# Shaping a minibinder against a Vibrio XRE family regulator

The starting design is an 88-residue minibinder that rests its first, third and fourth helices against a largely helical target, an XRE family transcriptional regulator from Vibrio.

Target sequence: MTDKKKPAETLSVYLDKWGVKITEVVEVSGRTRSTVDEWWRRQDLAMLDMAVSAIIFNTAVTQKAKNFAIRRKLGA

Starting design: MARSSRSSLAEARAELRALGLELLDELDSKGPSNPEATAEKVRRNYKKKKKGSDDDLLFVVMWHLRSFVAKVAGNPELREEAKEFFRA

Structure prediction before any mutation:
Amino acid sequence: MTDKKKPAETLSVYLDKWGVKITEVVEVSGRTRSTVDEWWRRQDLAMLDMAVSAIIFNTAVTQKAKNFAIRRKLGA
Amino acid sequence: MARSSRSSLAEARAELRALGLELLDELDSKGPSNPEATAEKVRRNYKKKKKGSDDDLLFVVMWHLRSFVAKVAGNPELREEAKEFFRA
């Protein structure tokens, strides 16, 4: 069943599925917002997905580092 | 292109996981005394595997490696926890 009209997806909607803001992708890539918009326009999902993945891993590792620091203070 | 059963995000996550594990192995082998050089070595190895690939991709890879090494290089217990995380 493929006859139904698919809602248009924007870059913001795509990134929101992963809890990621466009500004974070700009920061991680070291590129301009215009370059990131170009990746979306070209559907270069390999670049966007790599940036999203780096953000996700950075968030997870940051949380582990915080949890470790908390445990270290408590167990001094 | 025909639809894939696997999303490109899953492939990207696997690649960054593998890079994280490689960095941890290098830190164990060479020690954490020069963590930025260790991250650079892992980045150079990645670049060799991805010859002629996106320079923009290399910026993201280096961001990943630098942010990771900065958190774990001086903390061997956190490095062991990170290994478990990346292997899961």

The binder's first helix lies along target Asp49, Met50 and Phe57. Its third runs from target Arg31 to Val61, and its fourth reaches target Lys64, Phe68 and Arg71. All structures and changes in binding described here come from computer predictions, with nothing measured at the bench.

Each candidate makes a few swaps in the template, the best design so far, and is compared with it. Swapped residues always belong to the binder.

## The surface around target Met50 and Phe57

What comes of changing alanine 12 to valine, leucine 16 to histidine and phenylalanine 59 to tryptophan? Ala12 touches target Asp49 and Met50, Leu16 lies against target Met50, Ser53, Ala54 and Phe57, and Phe59 meets target Arg31. The candidate is strongly disfavored by the calculation and has no reliable docked structure. Polar histidine may suit Leu16's oily patch poorly, though any of the swaps could be responsible.

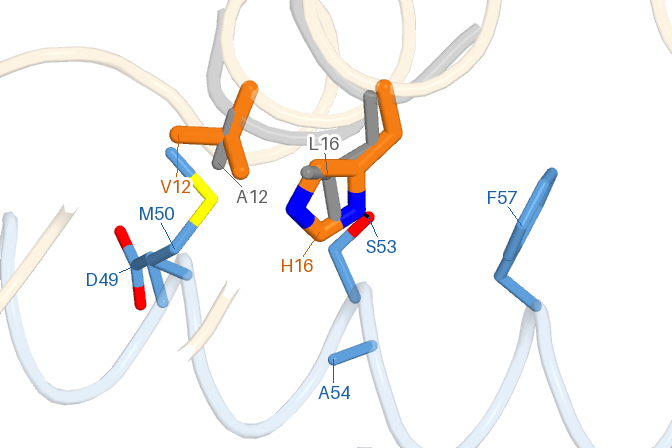
Leucine 16 to histidine and alanine 12 to valine near target Asp49, Met50 and Phe57, with old side chains gray, new ones orange and target residues blue. Only one of the repeated predictions is pictured each time, with dashes for its possible hydrogen bonds; a bond that most other predictions lack is treated as absent in the text.

How does the binder fare with glutamate 15 to arginine and leucine 78 to tyrosine? Glu15 rests on target Met50, and Leu78, in the fourth helix, on target Lys64 and Ala65. The pair is predicted to diminish binding sharply. No trustworthy arrangement emerges, so the charge reversal and the new phenol ring both remain suspects.

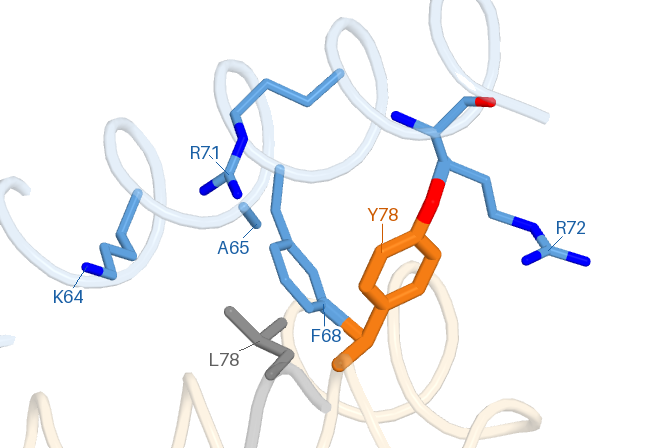
Leucine 78 to tyrosine, beside target Lys64, Ala65 and Phe68.

What about arginine 13 to glutamate with asparagine 75 to leucine? Arg13 leans on target Phe57, while Asn75, in a loop, touches target Phe68. The calculation heavily disfavors this candidate and cannot place it with confidence. A negative charge may be unwelcome by the Phe57 ring, or the loop may prefer a polar residue.

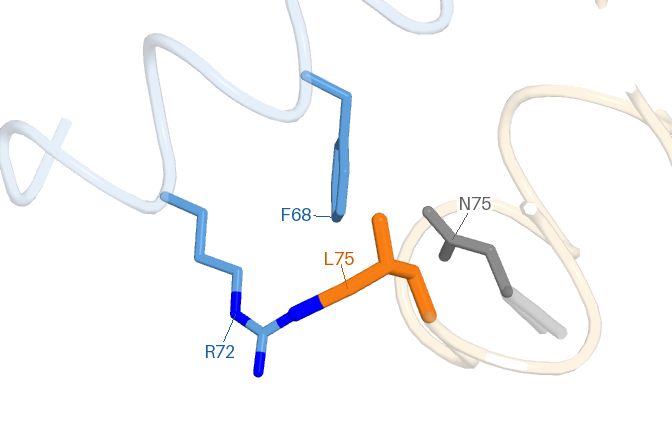
Asparagine 75 to leucine, near target Phe68 and Arg72.

## The third helix and its neighbors

What happens on changing aspartate 56 to methionine and tryptophan 63 to isoleucine? Asp56 forms a salt bridge with target Arg31 and touches target Trp39 and Met47. Trp63 spans target Val28, Ala54 and Asn58. Predicted binding diminishes greatly, and the docking becomes uncertain. Giving up a charge pair and a broad ring together is a plausible cause.

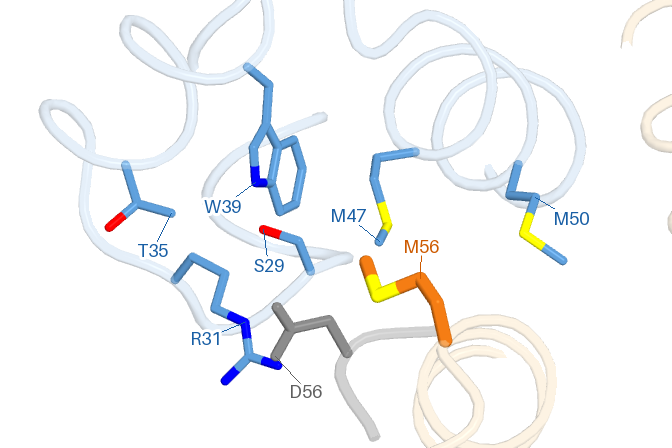
Aspartate 56 to methionine, among target Arg31, Trp39 and Met47.

Where do alanine 12 to glycine, leucine 57 to arginine and lysine 71 to histidine lead? Ala12 sits by target Asp49 and Met50, and Leu57 against target Met47 and Met50. Lys71 hydrogen-bonds to target Asn58 and touches target Val61 and Thr62. The calculation disfavors the trio and offers no dependable complex. Each swap carries a possible cost: glycine loosens helices, arginine brings charge to the methionines, and histidine lacks lysine's reach.

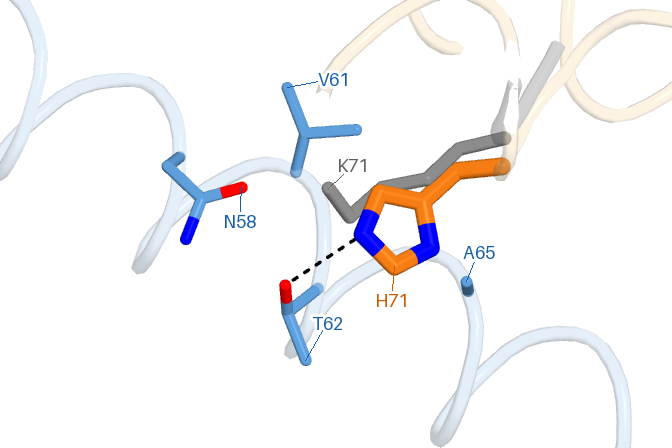
Lysine 71 to histidine, near target Asn58, Val61 and Thr62.

## The first helix and the rings nearby

What is the effect of serine 8 to tyrosine, glutamate 15 to leucine and phenylalanine 86 to tyrosine? Ser8 only grazes target Asp49, Glu15 meets target Met50, and Phe86 touches target Phe57. Together they are predicted to diminish binding severely, with no clear fit to inspect. A large ring may crowd position 8, but that swap is not tested alone.

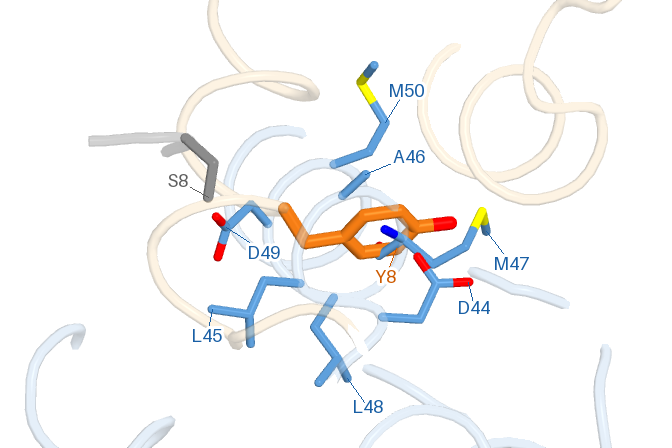
Serine 8 to tyrosine, laid onto the template's pose near target Leu45, Ala46 and Asp49.

How do leucine 16 to phenylalanine and phenylalanine 68 to glycine play out? Leu16 covers the patch from target Met50 to Phe57, and the binder's Phe68 rests on target Val61. This candidate is strongly disfavored, and the calculation leaves its placement unresolved. The ring may be too bulky at 16, while glycine strips away a nonpolar contact and may weaken the third helix.

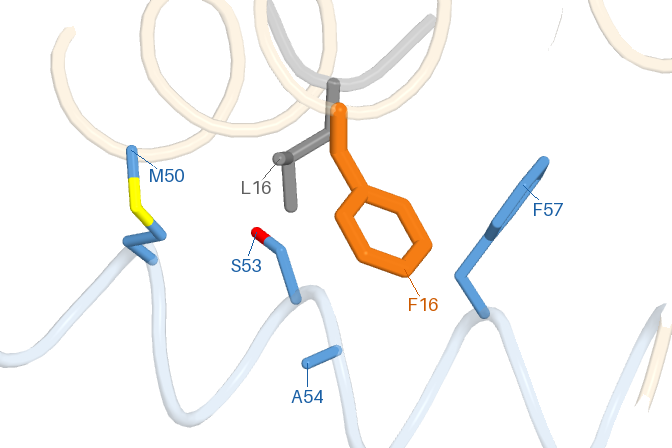
Leucine 16 to phenylalanine, facing target Met50, Ser53, Ala54 and Phe57.

What follows from leucine 9 to tyrosine and alanine 12 to leucine? Leu9 nestles against target Trp18, Asp49 and Val52, with a backbone hydrogen bond to Asp49. Ala12 adjoins target Asp49 and Met50. The swaps are predicted to diminish binding steeply, and no convincing complex forms. Added bulk on neighboring turns could hold the helix away from the target.

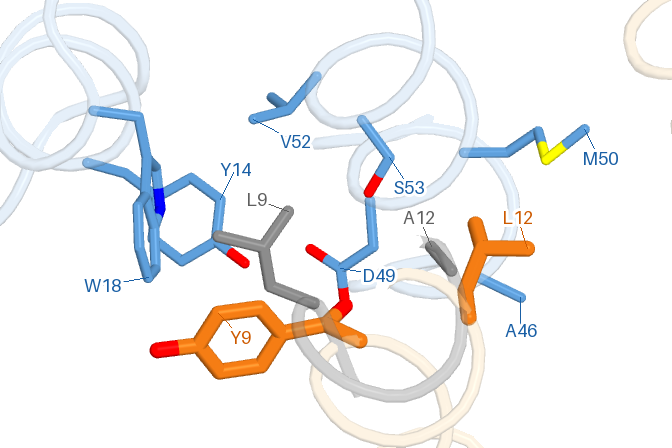
Leucine 9 to tyrosine and alanine 12 to leucine, near target Trp18, Asp49, Met50 and Val52.

## The two ends of the interface

What results from leucine 57 to isoleucine and leucine 78 to phenylalanine? Leu57 contacts target Met47 and Met50, and Leu78 contacts target Lys64 and Ala65. The candidate is favored by the calculation and becomes the template. Ile57 keeps both methionines, while Phe78 extends its contacts to target Val61 and Phe68, and the binder's Asn75 eases off target Phe68. The ring's wider nonpolar coverage is the likelier explanation, though the swaps arrive together.

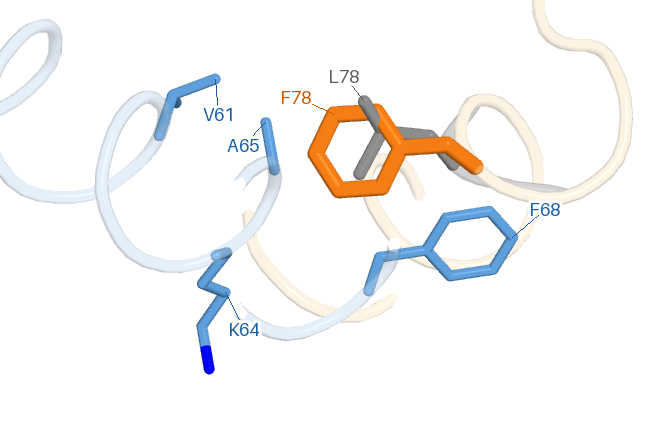
Leucine 78 to phenylalanine, with target Val61, Lys64, Ala65 and Phe68.

How does this template respond to serine 8 to phenylalanine and phenylalanine 59 to lysine? Here Ser8 hydrogen-bonds to target Asp49, and Phe59 lies along target Val28, Ser29 and Gly30. The calculation disfavors the pair by a wide margin and finds no secure placement. Phenylalanine cannot make serine's hydrogen bond and needs far more room, which may explain the result, although lysine could contribute.

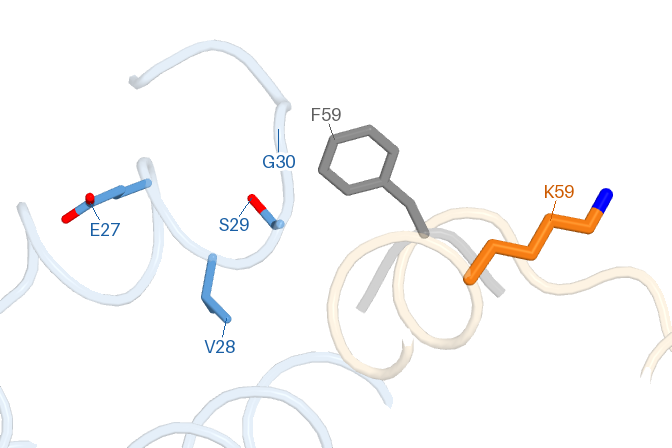
Phenylalanine 59 to lysine, beside target Val28, Ser29 and Gly30.

What do histidine 64 to arginine, glutamate 77 to glutamine and phenylalanine 85 to alanine bring? His64 touches target Phe57, and Glu77 meets target Phe68 and forms a salt bridge with target Arg72. Phe85 covers target Phe57, Ala60, Val61 and Lys64. Binding is predicted to diminish greatly, and the binder's position is left in doubt. Alanine probably leaves a hollow where the ring sat, and glutamine gives up the charge pair.

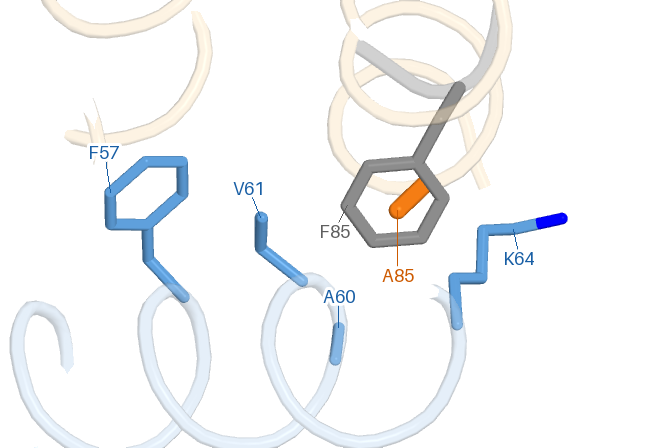
Phenylalanine 85 to alanine, opposite target Phe57, Ala60, Val61 and Lys64.

## Around target Phe57 and Trp18

What happens with arginine 17 to methionine and phenylalanine 86 to tyrosine? Arg17 just brushes target Phe57, and Phe86 sits against the same ring. The result is disfavored by the calculation. Both Met17 and Tyr86 contact target Phe57, so the contacts do not explain the decline. Tyrosine's hydroxyl may be awkward in these nonpolar surroundings.

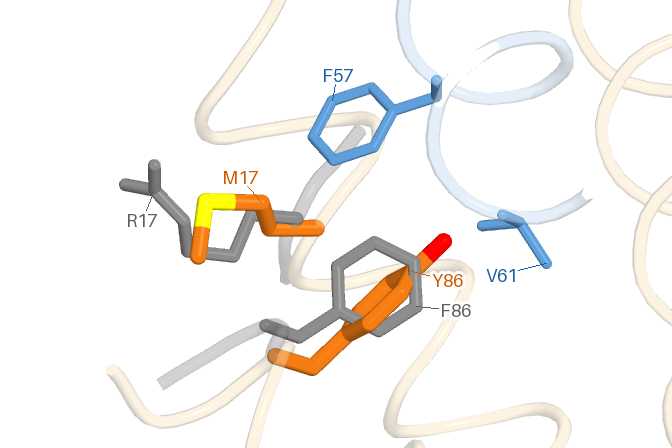
Phenylalanine 86 to tyrosine and arginine 17 to methionine, near target Phe57 and Val61.

How does a candidate with leucine 9 to glutamate and tryptophan 63 to glutamate fare? Leu9 lies among target Trp18, Asp49 and Val52, and Trp63 against target Val28, Ala54 and Asn58. These swaps are predicted to diminish binding drastically, leaving no credible docked model. Both put charge on largely nonpolar patches, and Glu9 might also repel target Asp49.

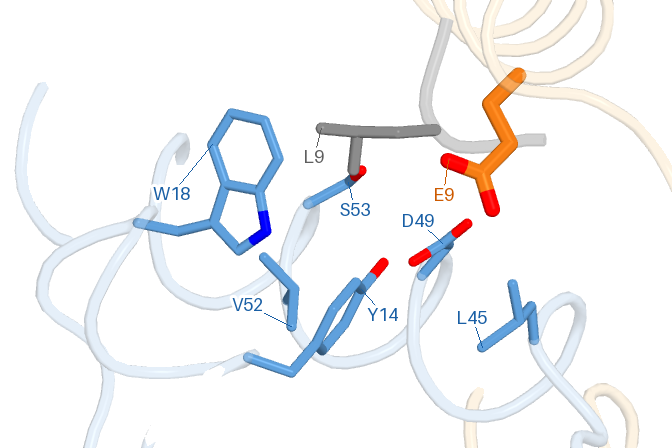
Leucine 9 to glutamate, laid onto the template's pose near target Trp18, Asp49 and Val52.

What comes of arginine 13 to glutamine, phenylalanine 59 to arginine and asparagine 75 to serine? Arg13 touches target Phe57, Phe59 follows target Val28 to Gly30, and Asn75 skims target Phe68. The combination is predicted to boost binding, and it is the new template. Gln13 stays on target Phe57, Ser75 lightly touches target Phe68 and Arg72, and Arg59 meets target Ser29 and Arg31, despite sharing the latter's charge. Elsewhere, the binder's Ser8 settles against target Asp49 and its Val60 gains target Ala51. A small shift in seating may be the reason, but no single swap can be credited.

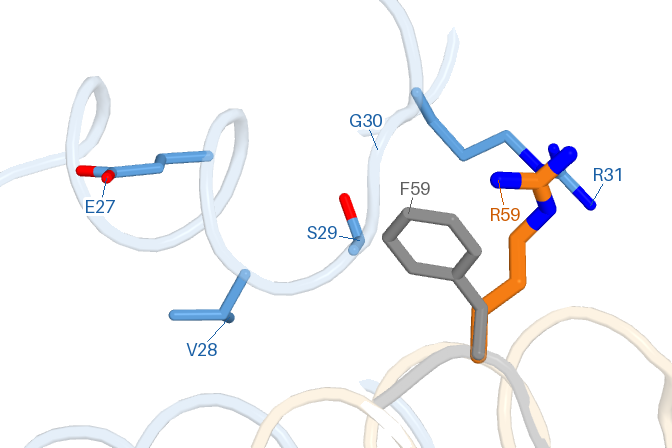
Phenylalanine 59 to arginine, alongside target Ser29, Gly30 and Arg31.

What about leucine 9 to methionine with phenylalanine 68 to leucine? Leu9 occupies the site formed by target Trp18, Asp49 and Val52, and the binder's Phe68 touches target Val61. The calculation favors this candidate, so both swaps enter the template. Met9 and Leu68 keep the same partners, and the backbone hydrogen bond to target Asp49 survives. The binder's Ser8 and Glu81 lose some packing against target Asp49 and Phe68, respectively. The contacts show no obvious gain, though flexible methionine may fit its site more comfortably.

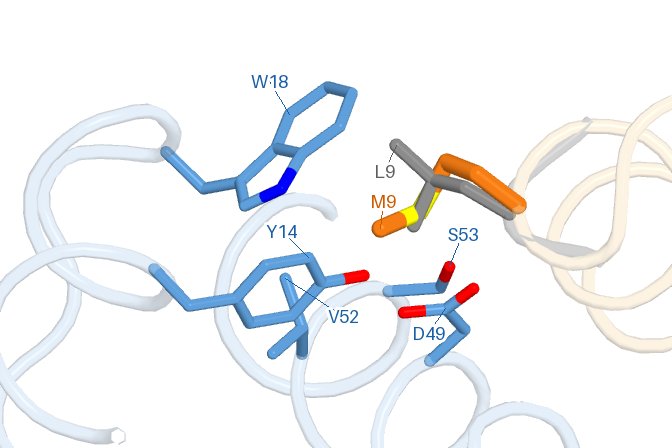
Leucine 9 to methionine, by target Trp18, Asp49 and Val52.

## The fourth helix and its surroundings

Where do glutamine 13 to leucine and glutamate 81 to leucine take the design? Gln13 rests on target Phe57, and Glu81 forms a salt bridge with target Arg71. The pair is heavily disfavored by the calculation, which gives no firm picture of the complex. Leucine cannot pair with arginine's charge, a likely cost, though the swap at 13 may matter too.

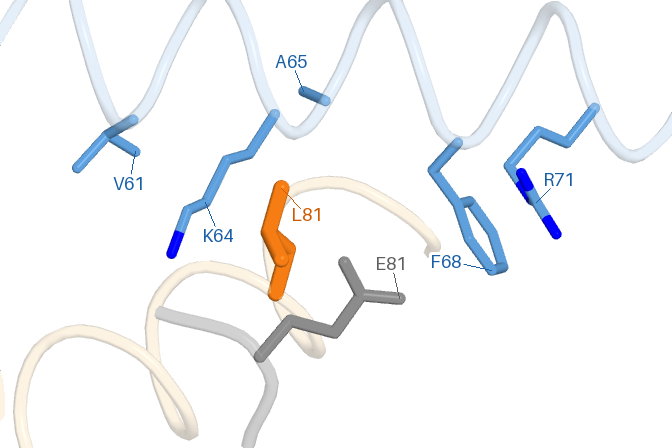
Glutamate 81 to leucine, near target Lys64, Phe68 and Arg71.

What is the effect of phenylalanine 78 to leucine and phenylalanine 86 to histidine? Phe78 spreads over target Val61, Lys64, Ala65 and Phe68, while Phe86 touches target Phe57 and Val61. The candidate is predicted to diminish binding, so the template stands. Leu78 retains only target Ala65 and Phe68, and His86 only target Phe57. Both lose target Val61, suggesting that the phenylalanines help by covering it.

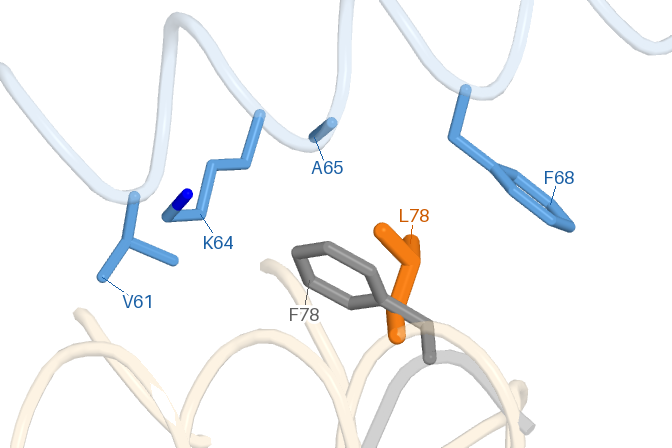
Phenylalanine 78 to leucine, with target Val61, Lys64, Ala65 and Phe68.

## The whole interface

The best design is the template carrying Met9, Gln13, Ile57, Arg59, Leu68, Ser75 and Phe78. The calculation strongly favors it over the start and models its interface with confidence.

Final design: MARSSRSSMAEAQAELRALGLELLDELDSKGPSNPEATAEKVRRNYKKKKKGSDDDILRVVMWHLRSLVAKVAGSPEFREEAKEFFRA

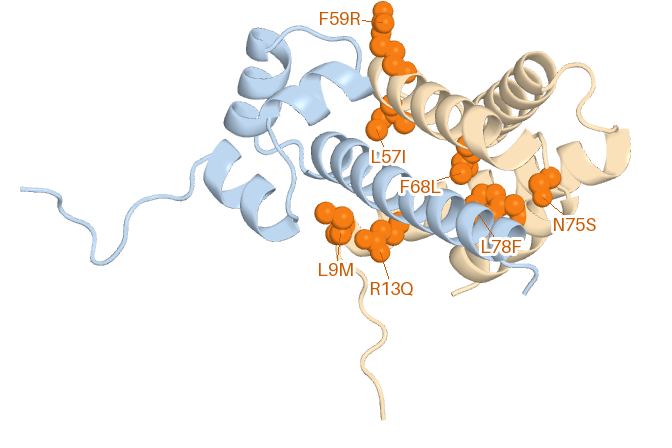
The final complex, with the target pale blue, the binder pale orange and side chains that differ from the start as orange spheres.

Because the swaps come in groups, the preferences at single positions are inferences. On the binder's first helix, the predictions favor a flexible nonpolar residue at 9 against target Trp18 and Val52, alanine at 12, and leucine at 16 between target Met50 and Phe57. Small, polar Ser8 hydrogen-bonds to target Asp49 and the backbone of target Leu45 and Ala46.

On the third helix, they favor aliphatic side chains at 57, by the target's methionines, and at 68, by target Val61, with tryptophan at 63 over target Val28 and Ala54. On the fourth, they favor phenylalanines at 78, 85 and 86 around target Val61. Polar links worth keeping join the binder's Asp56, Lys71 and Glu81 to target Arg31, Asn58 and Arg71, respectively. Gln13, Arg59 and Ser75 are supported only as a set.

The predictions argue against rings at binder positions 8, 9 and 16, resizing Ala12, charge at 9, 57 or 63, polar rings at 78 or 86, and swaps that remove the salt bridges.